User: The target is a DC-UbP/UBTD2 N-terminal domain-containing protein from Viridiplantae.

Target sequence: MGCAGSSQTKGDGTLKKVRKPKPWKHPQPLTKSQLLQLREEFWDTAPHYGGRKEIWDALRAASEADISLAQAIVDSAGVIVQNADLTICYDERGAKYELPKYVLSEPTNLIRES

Starting antibody Fv, numbered sequentially along each chain: VH: QVQLVQSGAEVKKPGASVKVSCKASGYNFLTSYMHWVRQAPGQGLEYMGWIRPATGETNYAQKFQGRVTMTRDTSISTVYMEVRRLRSDDTAVYYCATGKGKIGVWGQGTLVTVSS VL: DIVMTQSPSSLSASVGDRVTITCRASQNVEILVHWYQHEPGKAPKLLIYAANRLQGGVTSRFSGSGSGTDFTLTISTLQPEDFATYYCLQIHQGIDTFGGGTKVDIK

Predicted starting complex, target first:
Amino acid sequence: MGCAGSSQTKGDGTLKKVRKPKPWKHPQPLTKSQLLQLREEFWDTAPHYGGRKEIWDALRAASEADISLAQAIVDSAGVIVQNADLTICYDERGAKYELPKYVLSEPTNLIRES
Amino acid sequence: QVQLVQSGAEVKKPGASVKVSCKASGYNFLTSYMHWVRQAPGQGLEYMGWIRPATGETNYAQKFQGRVTMTRDTSISTVYMEVRRLRSDDTAVYYCATGKGKIGVWGQGTLVTVSS
Amino acid sequence: DIVMTQSPSSLSASVGDRVTITCRASQNVEILVHWYQHEPGKAPKLLIYAANRLQGGVTSRFSGSGSGTDFTLTISTLQPEDFATYYCLQIHQGIDTFGGGTKVDIK
């Protein structure tokens, strides 16, 4: 077992731990409502470009969940996570799923609304 | 504990068919793909194809297209693999295997001997 | 279909040796390569998945590396139970394919 500051203890050679994307800026600043619209457009269209519906549904659920639940969803679905931030994943048939950062976290340059 | 238990050894003549069963237990049969792999004497492992138990969808390696059929019976958590028009070079140990995101659990193997 | 070229096809080694086995894919397979150990009379055993991830319950003497087209399995200190045949498997898009295998014999 690692020191008290270790992020997680697992058996030898165990699963890759999911994390949020590092801080990032969107090429153009977005309002929150624009961000939510981009996310909805992504989830509405991505399944039409390939992959399996049940895996897309699992990834959407994981993207909306906190880290511990997201980890459980990914593990339960049999998703191979290439990047810990979930931006590149594969299913057990080797199909690739690419998630843009904007569905996974908020950009640092989000436009403030008052 | 996840287990895959296959049917027993078979001896067949050229031109016949063989159907090997693979019964799954210890996990949700519908959540993972079932794969079939064979090994002929003195040869390496050869991938044959997969079936998705939830839907019955299949995909076969090119070498086996037209001669192999995979089916399942979800009520007894069992997958079947049939090879038709057997030849002597179909003599092999046939394995079923499963695992989420990886092939991690294997059946015990079924020896199929094809001889005239 | 994607061809996996595995080398060497066989090798002889002593207990305590460091052993390296390679696979080359005919096209980019990302990280989607698994490594298996196969002993005569037993079912294959998963050692490494997704190029470099150790399967639970597998000794840390086994390690994997690589991405894209070139992949390596390493046994750091060969033990008597490690004499077996080793296979890489790619699972990229559609149909999986095995490498030709590497038989590791006792010297």

Reply: All structures and binding changes here are computational predictions, unconfirmed by measurement.

User: What happens in the first round, with heavy Tyr33 to Lys, light Leu32 to Met and light Leu54 to Ile?

Reply: A large predicted loss, with no reliable binding pose. Heavy Tyr33 originally hydrogen-bonds to target Arg52, Glu92 and Arg93, light Leu32 rests against target Tyr90 and Gly94, and light Leu54 is peripheral. Lysine may be repelled by those arginines, though its effect is not isolated.

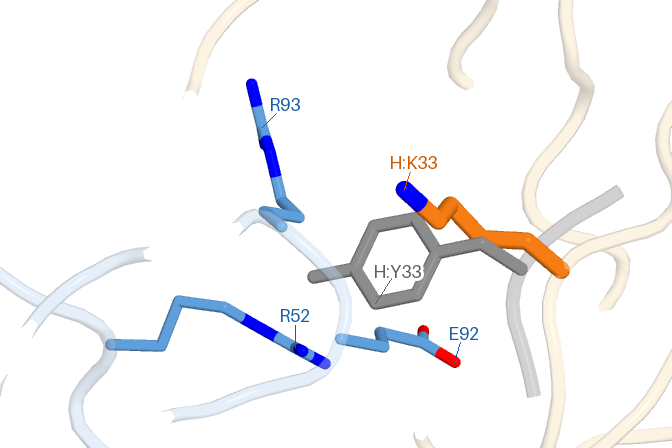
Heavy Tyr33 to Lys, with the old side chain gray, the new one orange, and target Arg52, Glu92 and Arg93 blue. Only one of the repeated predictions is pictured each time, with dashes for its possible hydrogen bonds; the text goes by what most predictions agree on, which may be fewer bonds.

User: And light Ile91 to Asp with light His92 to Tyr?

Reply: It ranks about the same, so the start remains the current lead. Old and new residues alike only graze the target around Gly94, which may explain the tolerance. Heavy Ser32 loses its hydrogen bond to target Glu92.

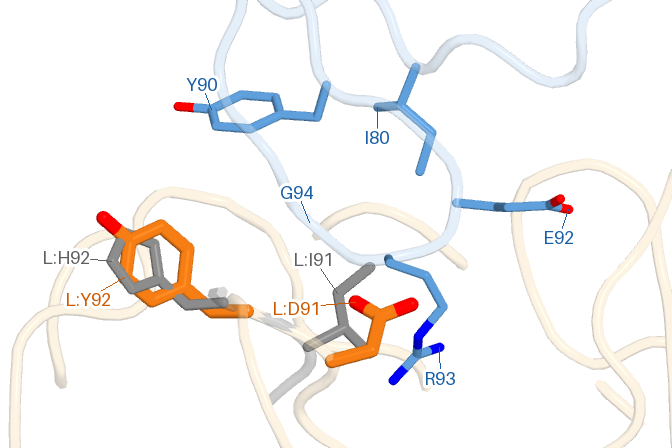
Light Ile91 to Asp and His92 to Tyr, beside target Glu92, Arg93 and Gly94.

User: What about light Ile31 to Trp and light Leu32 to Arg?

Reply: This is predicted to weaken binding greatly. Both original side chains lie against target Tyr90, with light Ile31 also reaching target Gln82. Added bulk and charge may disrupt that packing, but the variant cannot be placed confidently.

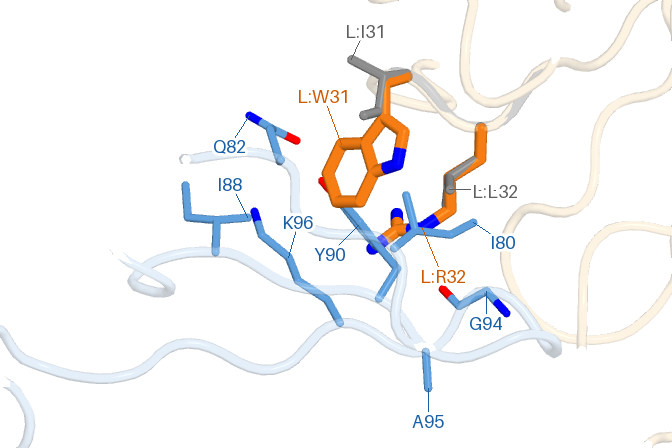
Light Ile31 to Trp and Leu32 to Arg, overlaid on the earlier pose near target Gln82, Tyr90 and Gly94.

User: Heavy Lys100 to Gly with light Leu32 to Phe?

Reply: The pair ranks far worse, and its pose is uncertain. Glycine removes the side chain that hydrogen-bonds to the target Ser76 backbone and meets target Gly78. Phenylalanine may also fit against target Tyr90 less well than leucine.

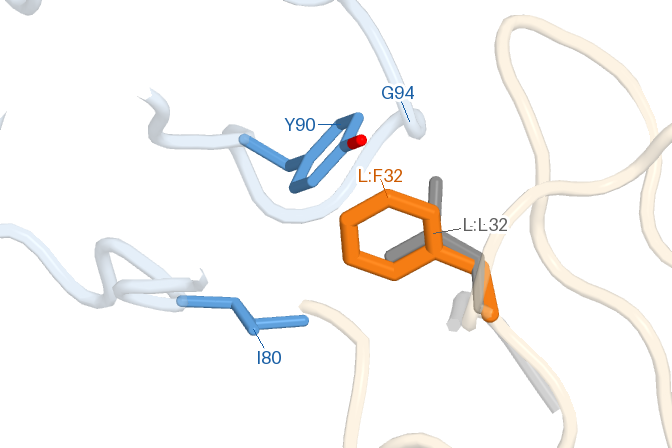
Light Leu32 to Phe, overlaid on the earlier pose near target Ile80, Tyr90 and Gly94.

User: How do heavy Gly101 to Ile and light Leu32 to Ile fare?

Reply: The predicted effect is strongly negative, with no dependable structure. Heavy Gly101 skims target Gly78, Ile80 and Glu92, where a branched side chain might fit poorly. Moving the branch point at light 32 could also disturb packing against target Tyr90.

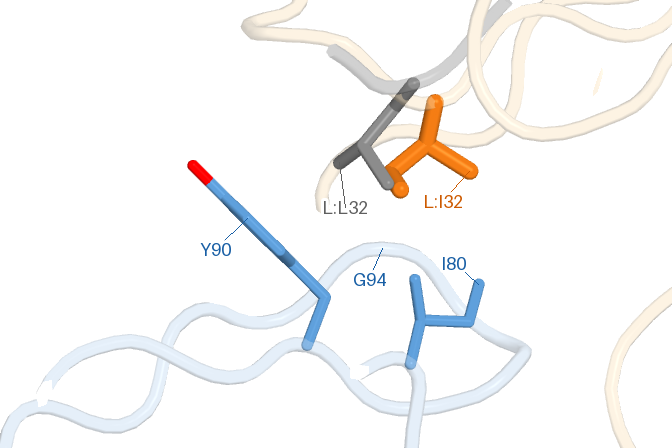
Light Leu32 to Ile, with target Ile80, Tyr90 and Gly94.

User: Light Leu54 to Ile and light Gln55 to Lys?

Reply: A predicted loss. Both original residues only brush the target around Asp12 and Gly13, and the new pose is unresolved, so the contacts do not explain it.

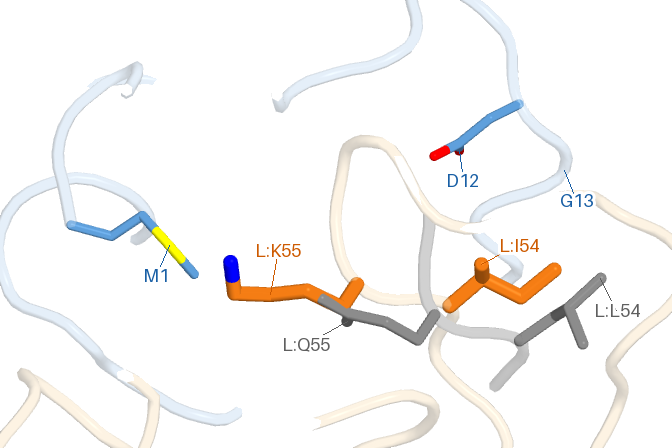
Light Leu54 to Ile and Gln55 to Lys, near target Asp12 and Gly13.

User: What about heavy Gly101 to Ile with light Arg53 to Leu?

Reply: It ranks worse, without a trustworthy pose. Light Arg53 hydrogen-bonds to the target Val81 backbone while sitting near the like-charged target Lys16. Leucine removes both the charge and the bonding group, but the bulk added at heavy 101 could equally be responsible.

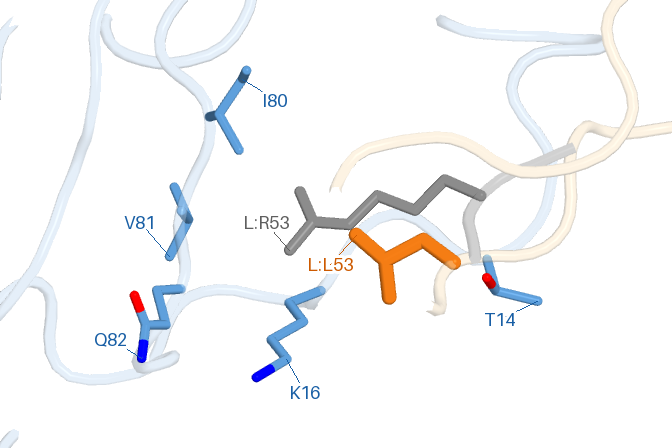
Light Arg53 to Leu, with target Lys16 and Val81.

User: Heavy Tyr33 to Asn and light Gly56 to Glu?

Reply: Together they give a large predicted loss and no clear pose. Asparagine probably cannot reproduce the ring's packing against target Glu92 and Arg93. Light Gly56 lies beside target Asp12, which might repel glutamate.

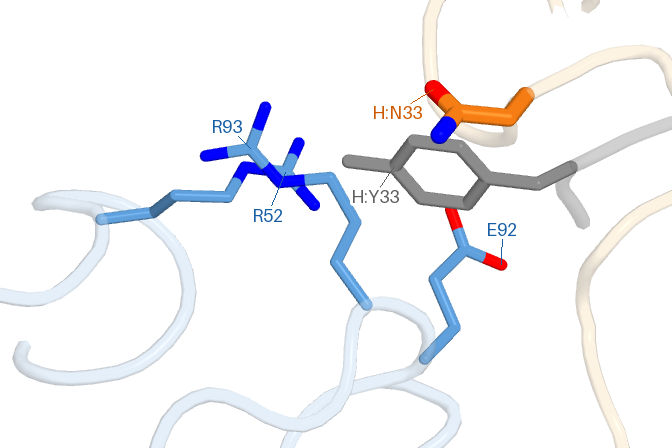
Heavy Tyr33 to Asn, with target Arg52, Glu92 and Arg93.

User: And light Leu32 to Val with light Gly94 to Arg?

Reply: This ranks far worse, and its placement is unreliable. Valine shortens the side chain that reaches target Tyr90, while arginine adds positive charge where light Gly94 grazes target Arg93. Either could hurt.

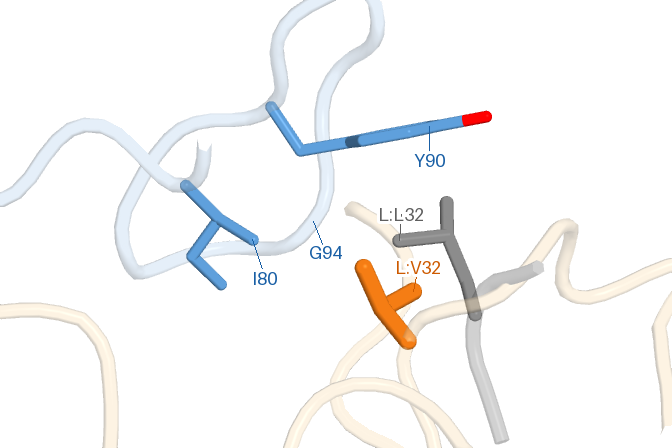
Light Leu32 to Val, with target Ile80, Tyr90 and Gly94.

User: What comes of heavy Gly101 to Pro and light Ile91 to Asn?

Reply: A predicted gain, making this the current lead. Two glancing contacts become definite: proline packs against target Ile80, and asparagine hydrogen-bonds to the target Glu92 backbone. Heavy Lys100 also settles against that glutamate. Proline may stiffen its loop as well, though neither mutation can take sole credit.

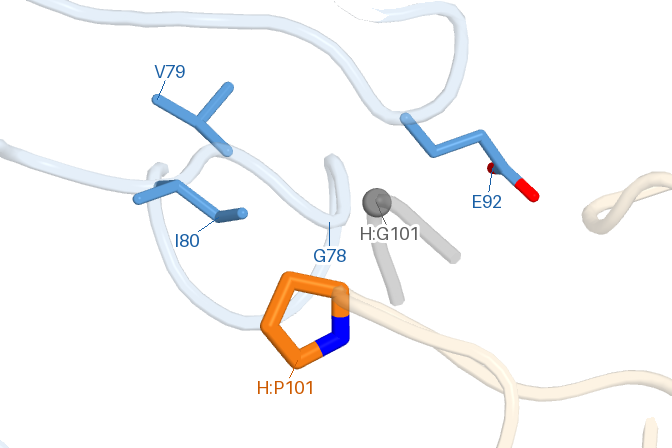
Heavy Gly101 to Pro, with target Gly78, Ile80 and Glu92.

User: Light Ile31 to Asp and light Asn91 to Ser?

Reply: They are predicted to weaken binding sharply, leaving no convincing pose. Aspartate puts charge where isoleucine packs against target Gln82 and Tyr90, and serine may be too short to reach the target Glu92 backbone.

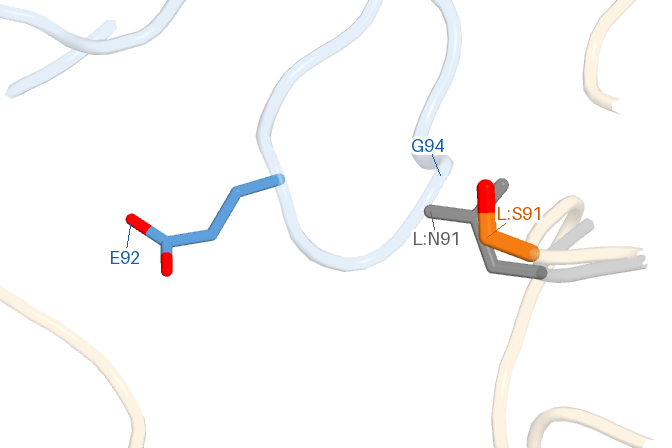
Light Asn91 to Ser, overlaid on the earlier pose near target Glu92 and Gly94.

User: How about heavy Tyr33 to His, heavy Arg52 to Ile and light Glu30 to Lys?

Reply: The predicted effect is strongly negative, and the geometry uncertain. The mutations remove the binder's half of two salt bridges, heavy Arg52 with target Glu54 and light Glu30 with target Lys96. The new lysine may repel target Lys96, and histidine offers target Arg52, Glu92 and Arg93 a smaller ring.

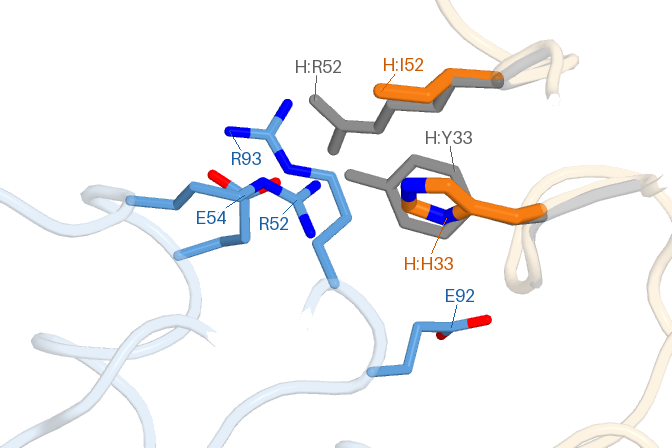
Heavy Tyr33 to His and Arg52 to Ile, overlaid on the earlier pose near target Arg52, Glu54, Glu92 and Arg93.

User: Heavy Thr31 to Arg with heavy Arg52 to Phe?

Reply: This ranks better and becomes the current lead. Phenylalanine gives up the salt bridge to target Glu54 but removes a positive charge beside target Arg52, plausibly easing repulsion. Heavy Arg31, like the threonine, skims target Glu92, and now also target Glu54. The pose shifts: heavy Lys100 gains a salt bridge to target Glu92, while heavy Ser32 and Tyr33 lose their hydrogen bonds to it.

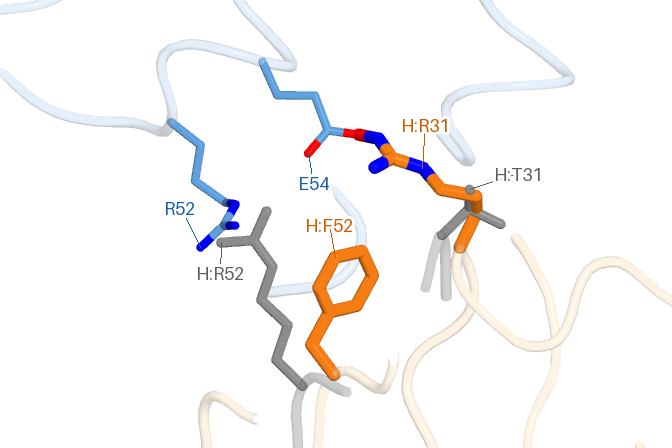
Heavy Arg52 to Phe and Thr31 to Arg, with target Arg52 and Glu54.

User: Light Arg53 to Ile and light Gly56 to Arg?

Reply: The predicted effect is neutral, so neither is kept. Isoleucine loses the hydrogen bond to the target Val81 backbone but removes the like charge near target Lys16, perhaps an even trade. Light Arg56 grazes target Gly11 to Gly13, where glycine has no stable contact. The pose moves, and light Glu30 stops packing against target Lys96.

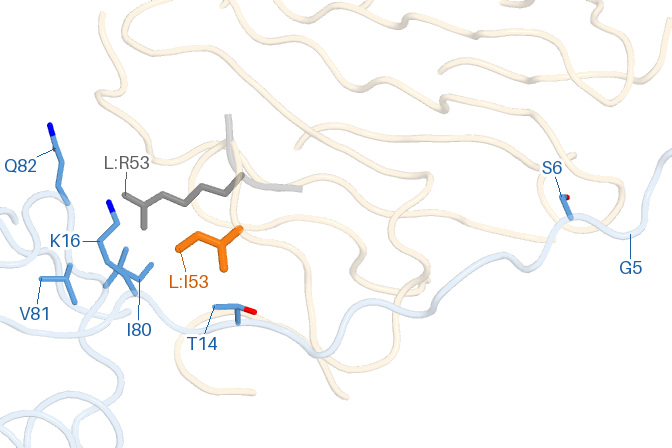
Light Arg53 to Ile, with target Lys16 and Val81.

User: What about heavy Pro101 to Arg and light Gly56 to Tyr?

Reply: A predicted loss. Arginine retains the packing against target Gly78 and Ile80 and adds a salt bridge to target Asp75, while tyrosine newly meets target Asp12. However, heavy Lys100 loses its hydrogen bond to target Ser76 and its packing and salt bridge with target Glu92, which may outweigh those additions.

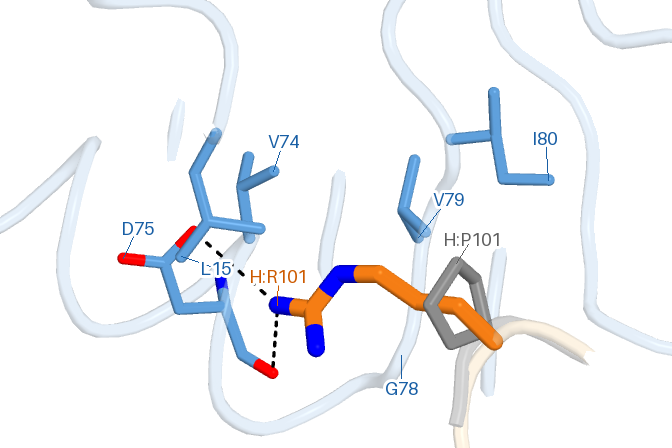
Heavy Pro101 to Arg, with target Asp75, Gly78 and Ile80.

User: Light Asn52 to Asp, light Gln93 to Glu and light Ile95 to Lys?

Reply: These are predicted to strengthen binding, and all three join the current lead. The backbone hydrogen bond from light 93 moves from target Arg93 to target Gly94. Light 52 loses faint contact with target Ala4 and Gly5, light 95 still has no stable partner, and heavy Lys100 loses its bond to target Ser76. These contacts do not readily explain the gain.

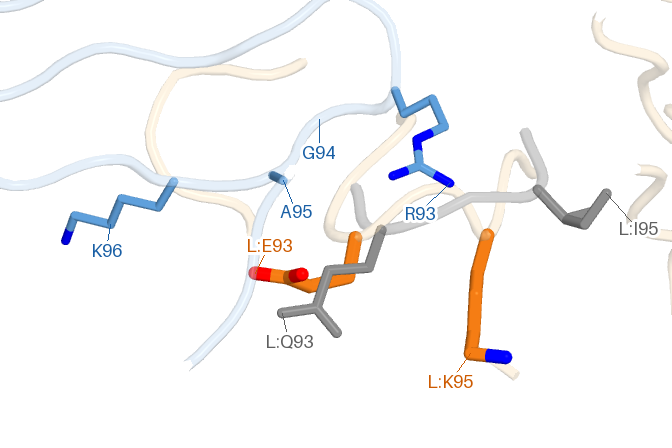
Light Gln93 to Glu and Ile95 to Lys, near target Arg93, Gly94 and Lys96.

User: And light Arg53 to Tyr with light Gly94 to Glu?

Reply: It ranks worse. Tyrosine preserves the contacts with target Lys16 and Val81, glutamate adds packing to the existing backbone bond with target Arg93, and light Asp52 gains a salt bridge to target Lys16. The cost may lie elsewhere: light Glu30 loses packing against target Lys96, and light Glu93 loses its backbone bond to target Gly94.

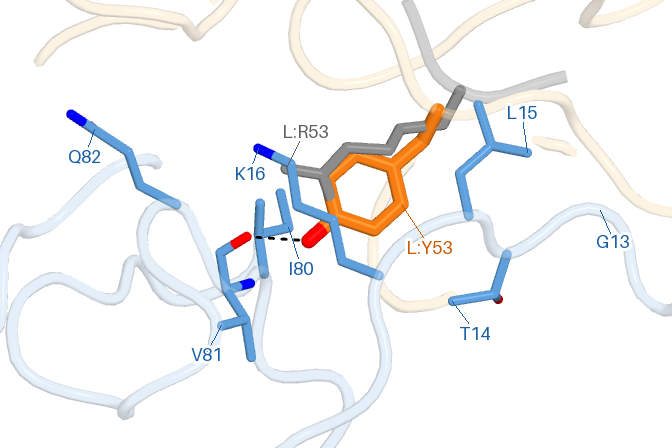
Light Arg53 to Tyr, with target Lys16 and Val81.

User: Which design is best overall?

Reply: The one from round sixteen, which ranks far better than the start and has a moderately confident predicted interface. It carries heavy Thr31 to Arg, Arg52 to Phe and Gly101 to Pro, plus light Asn52 to Asp, Ile91 to Asn, Gln93 to Glu and Ile95 to Lys.

Its sequence: VH: QVQLVQSGAEVKKPGASVKVSCKASGYNFLRSYMHWVRQAPGQGLEYMGWIFPATGETNYAQKFQGRVTMTRDTSISTVYMEVRRLRSDDTAVYYCATGKPKIGVWGQGTLVTVSS VL: DIVMTQSPSSLSASVGDRVTITCRASQNVEILVHWYQHEPGKAPKLLIYAADRLQGGVTSRFSGSGSGTDFTLTISTLQPEDFATYYCLQNHEGKDTFGGGTKVDIK

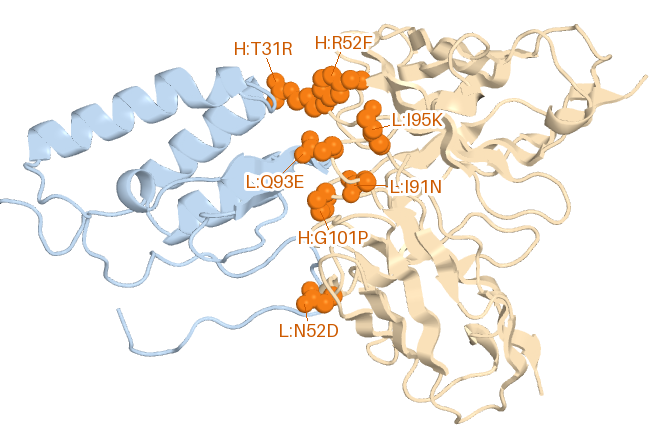
The whole final complex, with the target pale blue, the binder pale orange and side chains that differ from the start as orange spheres.

User: What does this target want from a binder?

Reply: The predictions favor a close fit around target Tyr90 to Lys96. That means aromatic heavy Tyr33 and Trp50 against target Arg93, aliphatic light Ile31 and Leu32 against target Tyr90, and an amide at light 91 for the target Glu92 backbone. Acidic light Glu30 pairs with target Lys96, and basic heavy Lys100 with target Glu92. The gains also include compact proline at heavy 101 against target Ile80 and uncharged phenylalanine at heavy 52 beside target Arg52.

Because mutations always come in groups, individual preferences remain inferences. Still, every round replacing heavy Tyr33, light Ile31 or light Leu32 gives a large predicted loss, even with similar side chains. The predictions favor leaving those alone, avoiding like charges across the interface, and passing up new contacts that cost heavy Lys100 its hold on target Glu92.